A phenylalanine in a loop of the target, a molecular chaperone from an unclassified Cetobacterium, stood at the meeting point of a strand and a helix of the starting 65-residue minibinder. No experiment stands behind the structures or binding outcomes described here; all are predictions.

Target sequence, possibly a single domain of the protein: MKISKLYVMLGMLIIFNTGFGSVFRTTVTPGRIFVSSDGGNESIEIENISDELLKLSINISDENVKYIKIYPSEFEIKPKSKRVVRLKVLPEFFLDEKTEKILYITEVSPLIIINKRKIMPRHGVTIKKTTFK

Starting binder sequence: EYYYEYGDYKGKLEGNKIKFKTKKGGEMEVIIDKPEEEEEVDEEDMQELLKALFSQFMDFEKKYQ

In silico complex, binder last:
């Protein structure tokens, strides 16, 4: 008997049976933010579409990370609930000549483990520098 | 480095990440933490996992888009 195949099939059956959105537990709106050369105040809305309490962390890996403020950057969202996150983007954020950067919203708990693999979904929100004022 | 298409959507596996482009110009990534040692069932089991994840993503996008 091939026990490893059985566990994989059972794991996938559990995902399909329990799991509309069990891996995909959040929505984020908008997917793209446009900011002028003068910076701006922006917001994103995150919805927990699952039946679980989710803990999230928001970060950006960029040299100019100190020129974007995120309020809050770590938080929980109750089941079937929404959260607004505010962003303050300073003009210096795009001084490195990049015109587009990605803000990541990562689900840090609860973890999803399938066949001993950690499945870690995250959203990327594009922050784009507009070419007009 | 597996490339997978599902309906009108295309996704690709880049190392341990599957990237999905959203219709609203953002992206979703699913990071799959690999076990320390590779097993003999890696290829077929990974294909089944990828198909399940893509199927869930397509249903998710249709419902919550």
């Amino acid at each position: 008997m091939k026990i490893s195949k059985l566990y994989v099939m059972l794991g996938m059956l559990i995902i399909f049976n329990t799991g509309f959105g069990s891996v995909f537990r959040t929505t984020v709106t908008p997917g793209r933010i446009f900011v002028s050369s003068d910076g701006g105040n922006e917001s994103i809305e995150i919805e927990n579409i699952s039946d679980e309490l989710l803990k999230l962390s928001i970060n950006i890996s960029d040299e100019n990370v100190k020129y974007i403020k995120i309020y809050p950057s770590e938080f929980e969202i109750k089941p079937k609930s929404k959260r607004v996150v505010r962003l303050k983007v300073l003009p210096e954020f795009f001084l490195d000549e990049k015109t587009e950067k990605i803000l990541y919203i990562t689900e840090v708990s609860p973890l999803i483990i399938i066949n001993k693999r950690k499945i870690m979904p995250r959203h990327g929100v594009t922050i784009k520098k507009t070419t007009f004022k | 480095e597996y490339y997978y298409e599902y309906g009108d959507y295309k996704g690709k596996l880049e190392g341990n990440k599957i990237k999905f482009k959203t219709k609203k110009g953002g992206e979703m990534e699913v990071i799959i933490d690999k076990p320390e040692e590779e097993e003999e069932v890696d290829e077929e089991d990974m294909q089944e996992l990828l198909k399940a994840l893509f199927s869930q993503f397509m249903d998710f996008e249709k419902k919550y888009q």

That phenylalanine, target F24, was surrounded by binder F20, M28, V30, Q56, F57 and F60. The binder's fourth strand formed backbone hydrogen bonds with target K118, M120, R122 and G124, while its helix lay against target residues including F16, V23, T27 and I49. All mutations below are in the binder, and each step was made on, and compared with, the best design so far.

## Step 1: E27H/E29Y/F60M/Y64I

Swapping in E27H/E29Y/F60M/Y64I gave a weaker predicted binder. Originally, E27 had hydrogen-bonded to target Y104 and E29 had formed a salt bridge with target R122, while the helix residues F60 and Y64 lay against target T27 and I49. The variant could not be placed reliably on the target, so its contacts were unknown and no single mutation could be blamed. The starting design was retained.

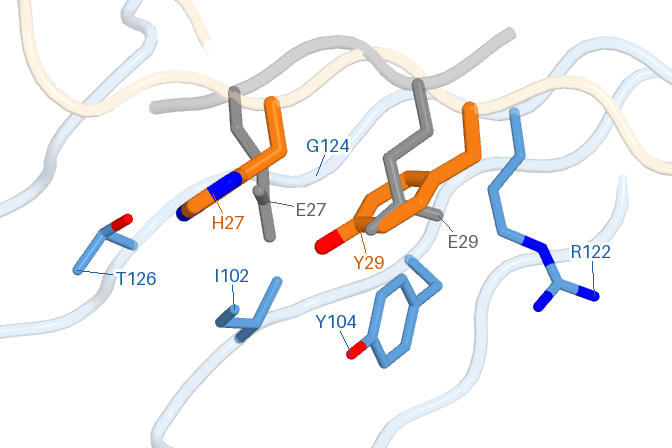
E29Y and E27H near target Y104, R122 and G124, with old side chains in gray, new ones in orange and target residues in blue. In every panel, a dashed line is a polar contact in that particular model; the text follows the consensus of the predictions, so the two can differ.

## Step 2: G25R/E29L

With G25R/E29L, the binder was expected to bind about as avidly as before. In the fourth strand, L29 kept the backbone hydrogen bond to target R122 but gave up the salt bridge, and R25, like the glycine, only grazed the target. The salt bridge therefore seemed dispensable. Neither mutation was kept.

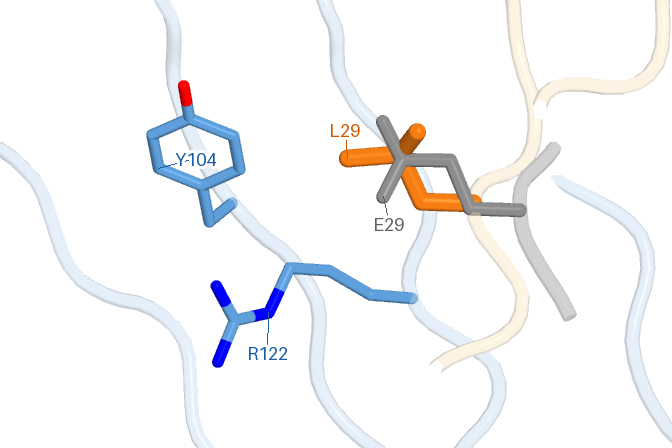
E29L beside target Y104 and R122.

## Step 3: E29M/I31S/Q56S/F60Y

The E29M/I31S/Q56S/F60Y form gripped the target about as tightly in the prediction. M29 lost the salt bridge and S31 lost contact with target R122, but both preserved the strand pairing. On the helix, S56 still touched target F24, and Y60 added a hydrogen bond to the backbone of target T26. The binder shifted position, and gains may have offset losses. The set was dropped.

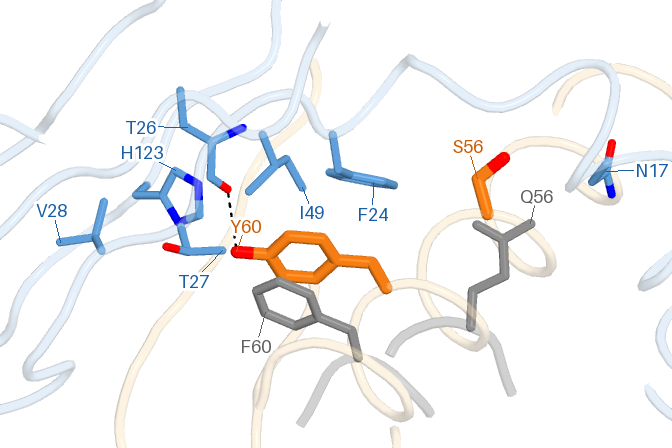
F60Y and Q56S with target F24, T26, T27 and I49.

## Step 4: M28L/P35L

The computed effect of M28L/P35L was favorable for binding. L28 touched target F24 and H123, as methionine had. In the loop after the strand, P35 had rested against target R117, whereas L35 reached target I113, K116 and K118 and formed a backbone hydrogen bond with K116. Leucine has the backbone NH that proline lacks, so it plausibly extended the pairing, although it was not tested alone. This pair was carried forward.

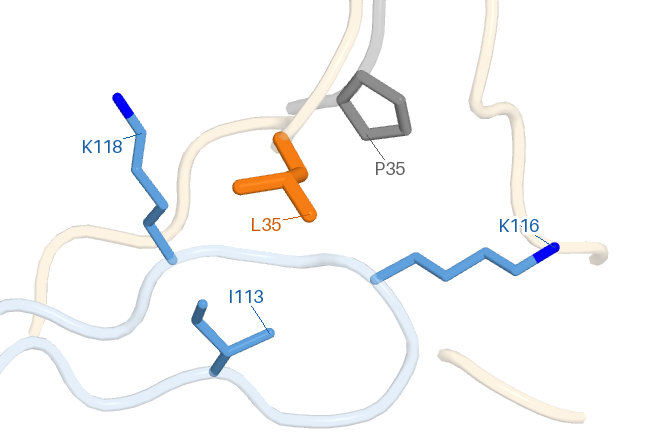
P35L with target I113, K116 and K118, the old binder overlaid on the new pose.

## Step 5: M46W/L49F/A52S/F60M

Under M46W/L49F/A52S/F60M, predicted binding deteriorated. All four lay in the helix. W46 stayed against target R117, and F49 reached additionally to target F20 and V23. However, S52 lost alanine's snug contact with target F16 and F20, and M60 no longer reached target I49. The binder shifted and its own F20 left target F24, suggesting that the new side chains had disturbed the fit. The mutations were discarded.

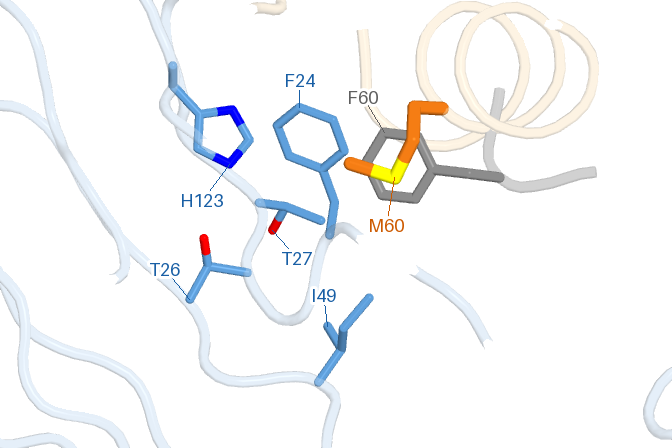
F60M with target F24, T27 and I49.

## Step 6: E29G/E39R

The E29G/E39R variant's modelled grip was about the same as before. G29 retained only the backbone hydrogen bond to target R122. In the loop, replacing E39 with arginine removed a salt bridge to target K116, as expected of a charge reversal. Neither ion pair appeared essential, and the variant was set aside.

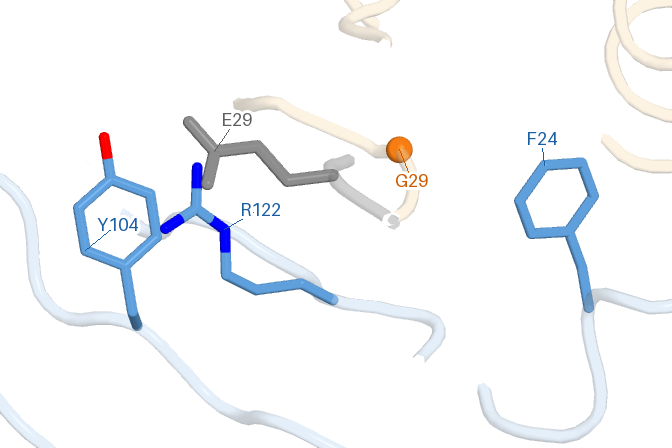
E29G with target F24, Y104 and R122.

## Step 7: Y6M/S55N

Swapping in Y6M/S55N left predicted binding essentially unchanged. Neither position 6, in the first strand, nor position 55, in the helix, made lasting contact with the target before or after, which probably explains the result. Neither mutation was adopted.

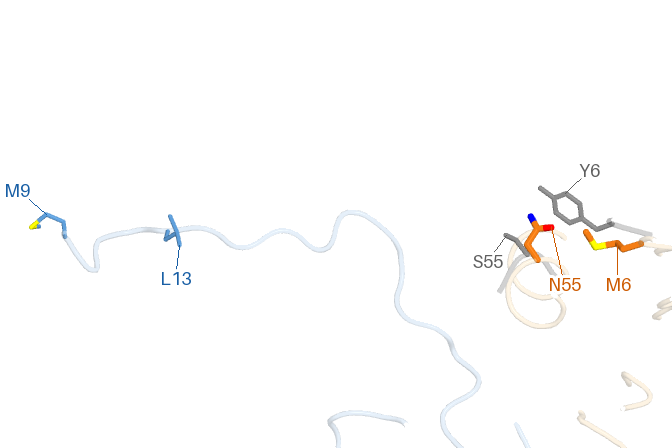
S55N and Y6M, shown with target M9 and L13.

## Step 8: E48M/Y64W

With E48M/Y64W, the binder was computed to bind much as before. On the helix, M48 found the nonpolar target residues M9 and M12, where glutamate had made no lasting contact. W64 covered target T27 and I49, as tyrosine had. Binder Q56 lost a hydrogen bond to the backbone of target G21, perhaps cancelling any gain. The pair was not kept.

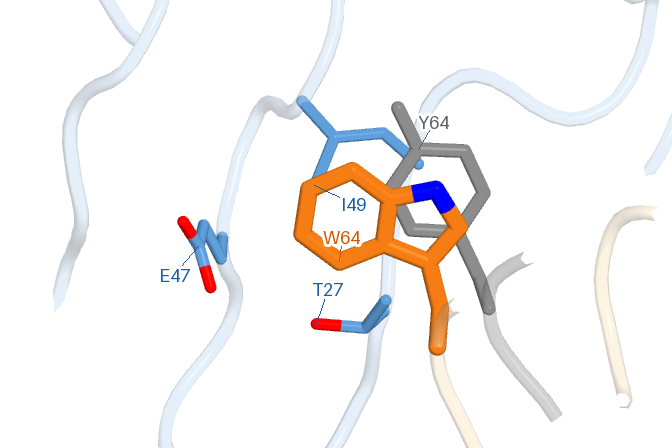
Y64W with target T27, E47 and I49.

## Step 9: A52D/Y64F

The A52D/Y64F form was predicted to hold the target about as tightly. D52 gave up alanine's contacts with target F16 and F20, a surface ill suited to a charge, with surprisingly little consequence. F64 kept the contacts with target T27 and I49, suggesting that the tyrosine hydroxyl was unnecessary there. The best design so far stood.

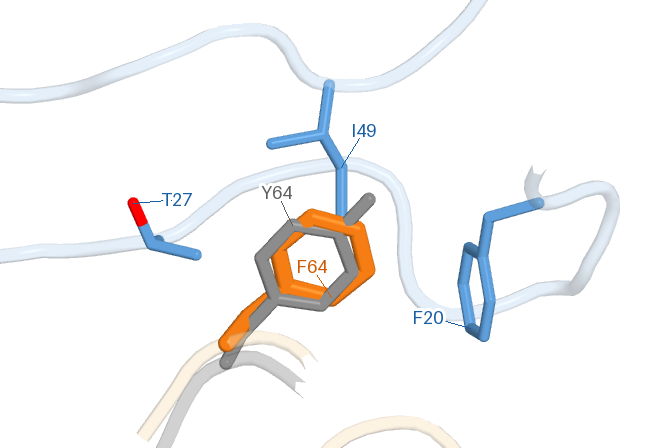
Y64F with target F20, T27 and I49.

## Step 10: A52Y/Q56A

The modelled effect of A52Y/Q56A was neutral for binding. Y52 reached target V23 and I114 and hydrogen-bonded to the backbone of target F20 and G21. One helical turn away, A56 lost glutamine's hydrogen bonds to the backbone of target G21 and V23, keeping only contact with F24. One position may simply have taken over the other's role. Both mutations were dropped.

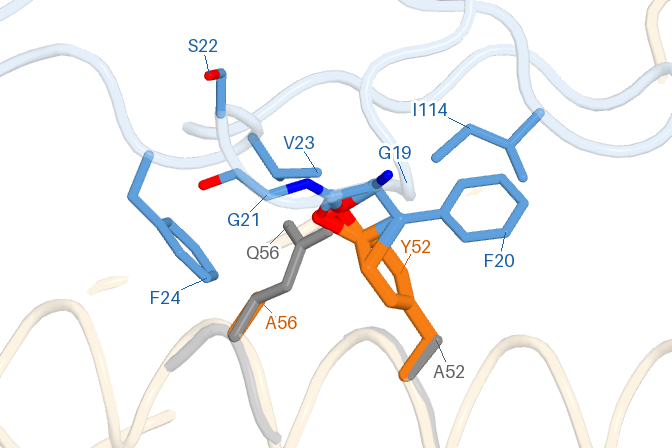
A52Y and Q56A with target G19 to F24 and I114, the old binder overlaid on the new pose.

## Step 11: L28F/I32V/L35I/L49F

Under L28F/I32V/L35I/L49F, predicted binding deteriorated sharply. F28 added contacts with target P121 and R122, while its strand neighbor V30 lost target F24. I35 exchanged target K118 for R117, and V32 and F49 kept their predecessors' partners. The bulkier F28 may have crowded the space around target F24, but these modest changes did not clearly explain so large a loss. The set was rejected.

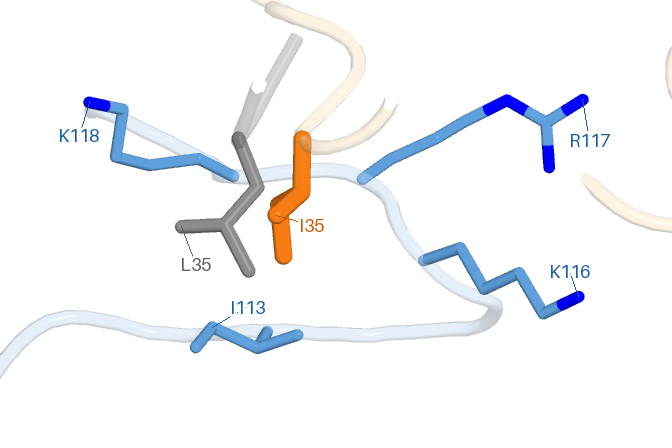
L35I with target I113, K116, R117 and K118.

## Step 12: E29I/K51R

The E29I/K51R variant's predicted grip was neither tighter nor looser. I29 lay against target Y104 and R122 and kept the backbone hydrogen bond, again without a salt bridge. On the helix, K51 had only brushed target F16, and R51 made no lasting contact, so little was at stake there. The pair was not adopted.

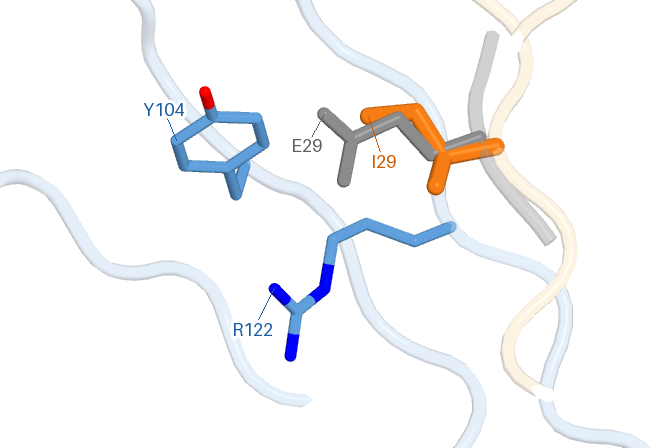
E29I with target Y104 and R122.

## Step 13: K17R/E29Q/I32P/D33T

Swapping in K17R/E29Q/I32P/D33T produced a far weaker predicted binder. R17, in the third strand, left a positive charge near target R122, and Q29 hydrogen-bonded to target Y104 and R122. P32 lost contact with target I119, while T33 kept its backbone bond to target K118 but no longer lay against K118 or M120. Proline was the likeliest cause, since it fits poorly within a paired strand, but it was not isolated. None was retained.

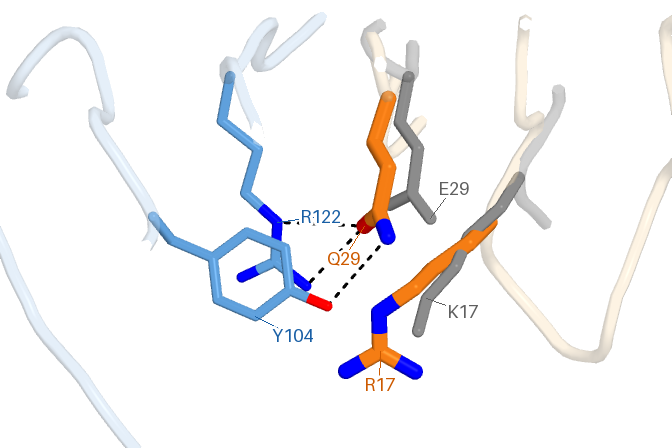
E29Q and K17R with target Y104 and R122.

## Step 14: F20I/L28K

With F20I/L28K, the binder was expected to bind far less avidly. Binder F20, in the third strand, and L28, in the fourth, had both touched target F24. No dependable bound arrangement emerged for the variant. Removing an aromatic ring and introducing a charge may have spoiled this nonpolar cluster or the binder's own core. The pair was discarded.

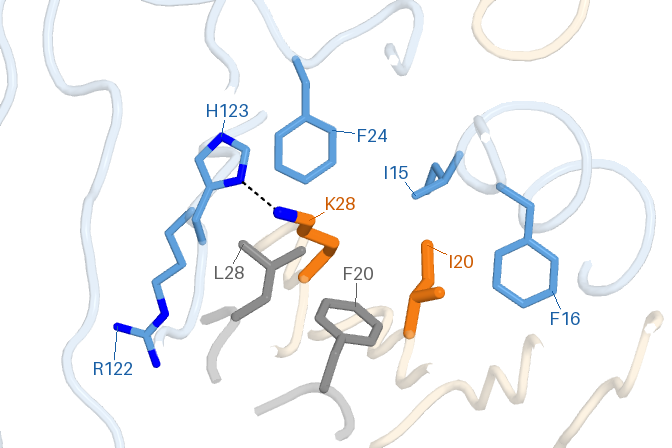
L28K and F20I with target F16, F24, R122 and H123.

## Step 15: E27I/D45E/F57Y/F60Y

The E27I/D45E/F57Y/F60Y form gripped the target more tightly in the prediction. I27 kept the backbone bond to target G124 and added nonpolar contact with G124 and I102. On the helix, the longer E45 hydrogen-bonded to target N115, Y57 stayed against target F24, and Y60 bonded to the backbone of target T26. Because F60Y had also appeared in the neutral step 3, its share of the gain was uncertain. All four were carried forward.

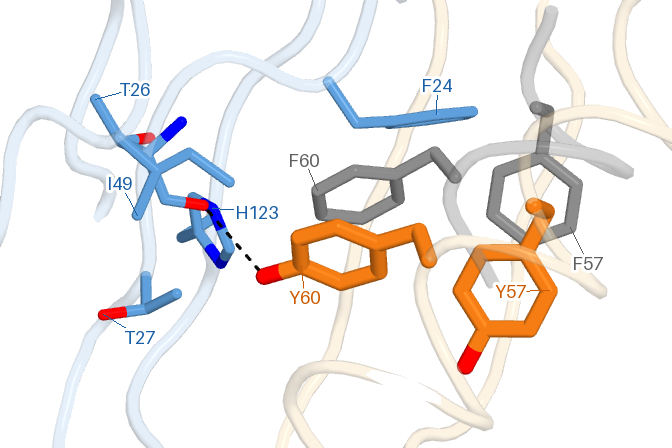
F60Y and F57Y with target F24, T26, T27, I49 and H123.

## Step 16: G26L/I32V

The computed effect of G26L/I32V was favorable for binding. G26, in the fourth strand, had scarcely met the target, whereas L26 fitted against target V28, G31 and H123, plausibly filling vacant space. V32 kept isoleucine's contacts with target R117 and I119, suggesting that it had not been the main fault in step 11. Elsewhere, binder E40 and V41 engaged target R117, and E45 lost its bond to target N115. Both mutations were kept.

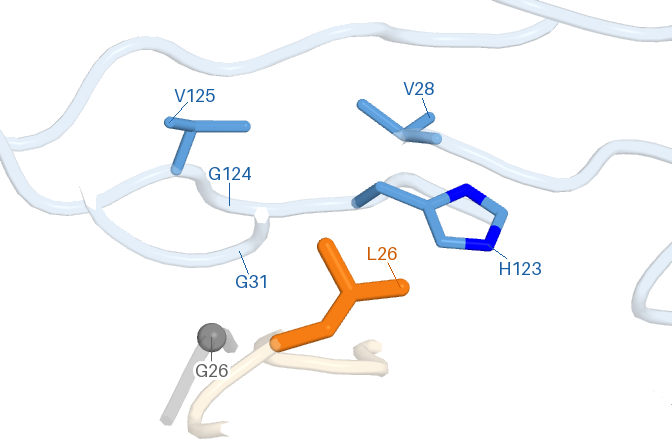
G26L with target V28, G31, H123, G124 and V125.

## Step 17: K34P/D42S

Under K34P/D42S, predicted binding improved. P34, at the end of the strand, only skimmed target K116 to K118, and the loop residue S42 lost aspartate's salt bridge to target K5. The intervening loop rearranged its contacts: E38 met target K116, and E39 traded its salt bridge with target R117 for a backbone hydrogen bond. Direct contacts did not explain the gain, though proline may have steadied the loop. The pair was carried forward.

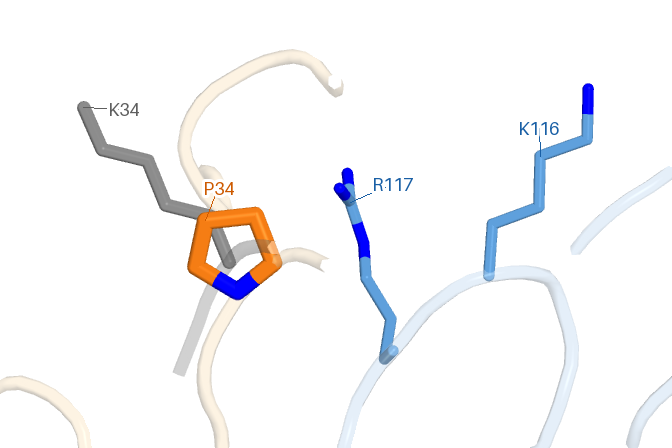
K34P with target K116 and R117.

## Step 18: K21L/D33E

The K21L/D33E variant's modelled grip was much the same as before. Position 21, in the third strand, remained clear of the target. E33 kept the backbone bond to target K118 and added a salt bridge to it, along with contact with target M120. Such an ion pair may gain little in competition with water. Neither mutation was kept.

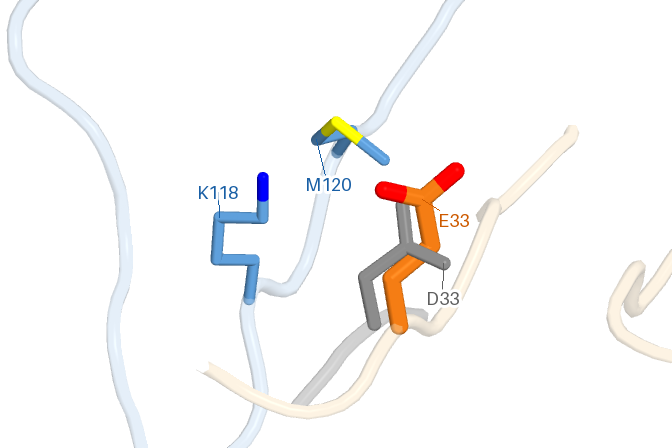
D33E with target K118 and M120.

## The resulting design

The best design overall came from step 17 and carried G26L/E27I/M28L/I32V/K34P/P35L/D42S/D45E/F57Y/F60Y. It was predicted to bind far better than the starting design, with a confidently modelled interface.

Final binder sequence: EYYYEYGDYKGKLEGNKIKFKTKKGLILEVIVDPLEEEEEVSEEEMQELLKALFSQYMDYEKKYQ

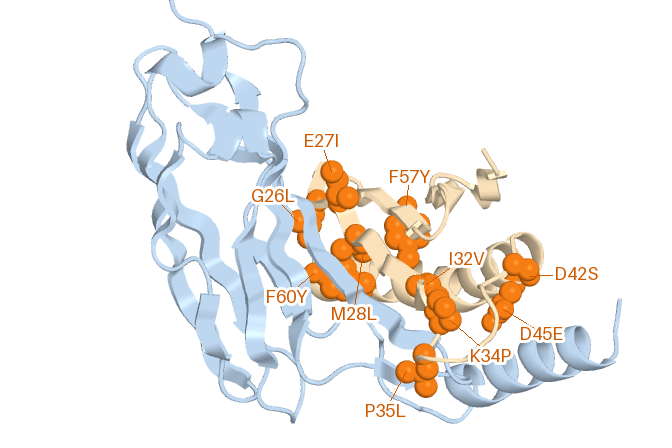
The final complex, with the target in pale blue, the binder in pale orange and side chains that differ from the start as orange spheres.

## What the target wants from a binder

The predictions favored a binder strand paired along target K116 to G124, through the backbones of binder positions 27, 29, 31, 33 and 35. Aliphatic side chains suited this strand: leucine at 26 against target V28 and H123, isoleucine at 27 against target I102, valine or isoleucine at 32 against target I119, and leucine at 35 against target I113. Position 29 tolerated side chains from glycine to isoleucine, and salt bridges at 29 or 33 made little predicted difference.

They also favored a nonpolar enclosure for target F24, formed by binder F20, L28, V30 and the ring of Y60, whose hydroxyl could reach the backbone of target T26. Along the helix, L49, A52 and L53 covered target M12, F16 and V23, Q56 hydrogen-bonded to the target loop, and any of three aromatic residues served at 64 against target T27 and I49.

The substitutions to avoid were lysine or phenylalanine at 28, isoleucine at 20, phenylalanine at 49, methionine at 60, and proline within the paired strand at 32, although proline suited its end at 34. Each of those to avoid appeared only in designs predicted to bind less well, but always alongside other mutations, so their individual costs remained inferences.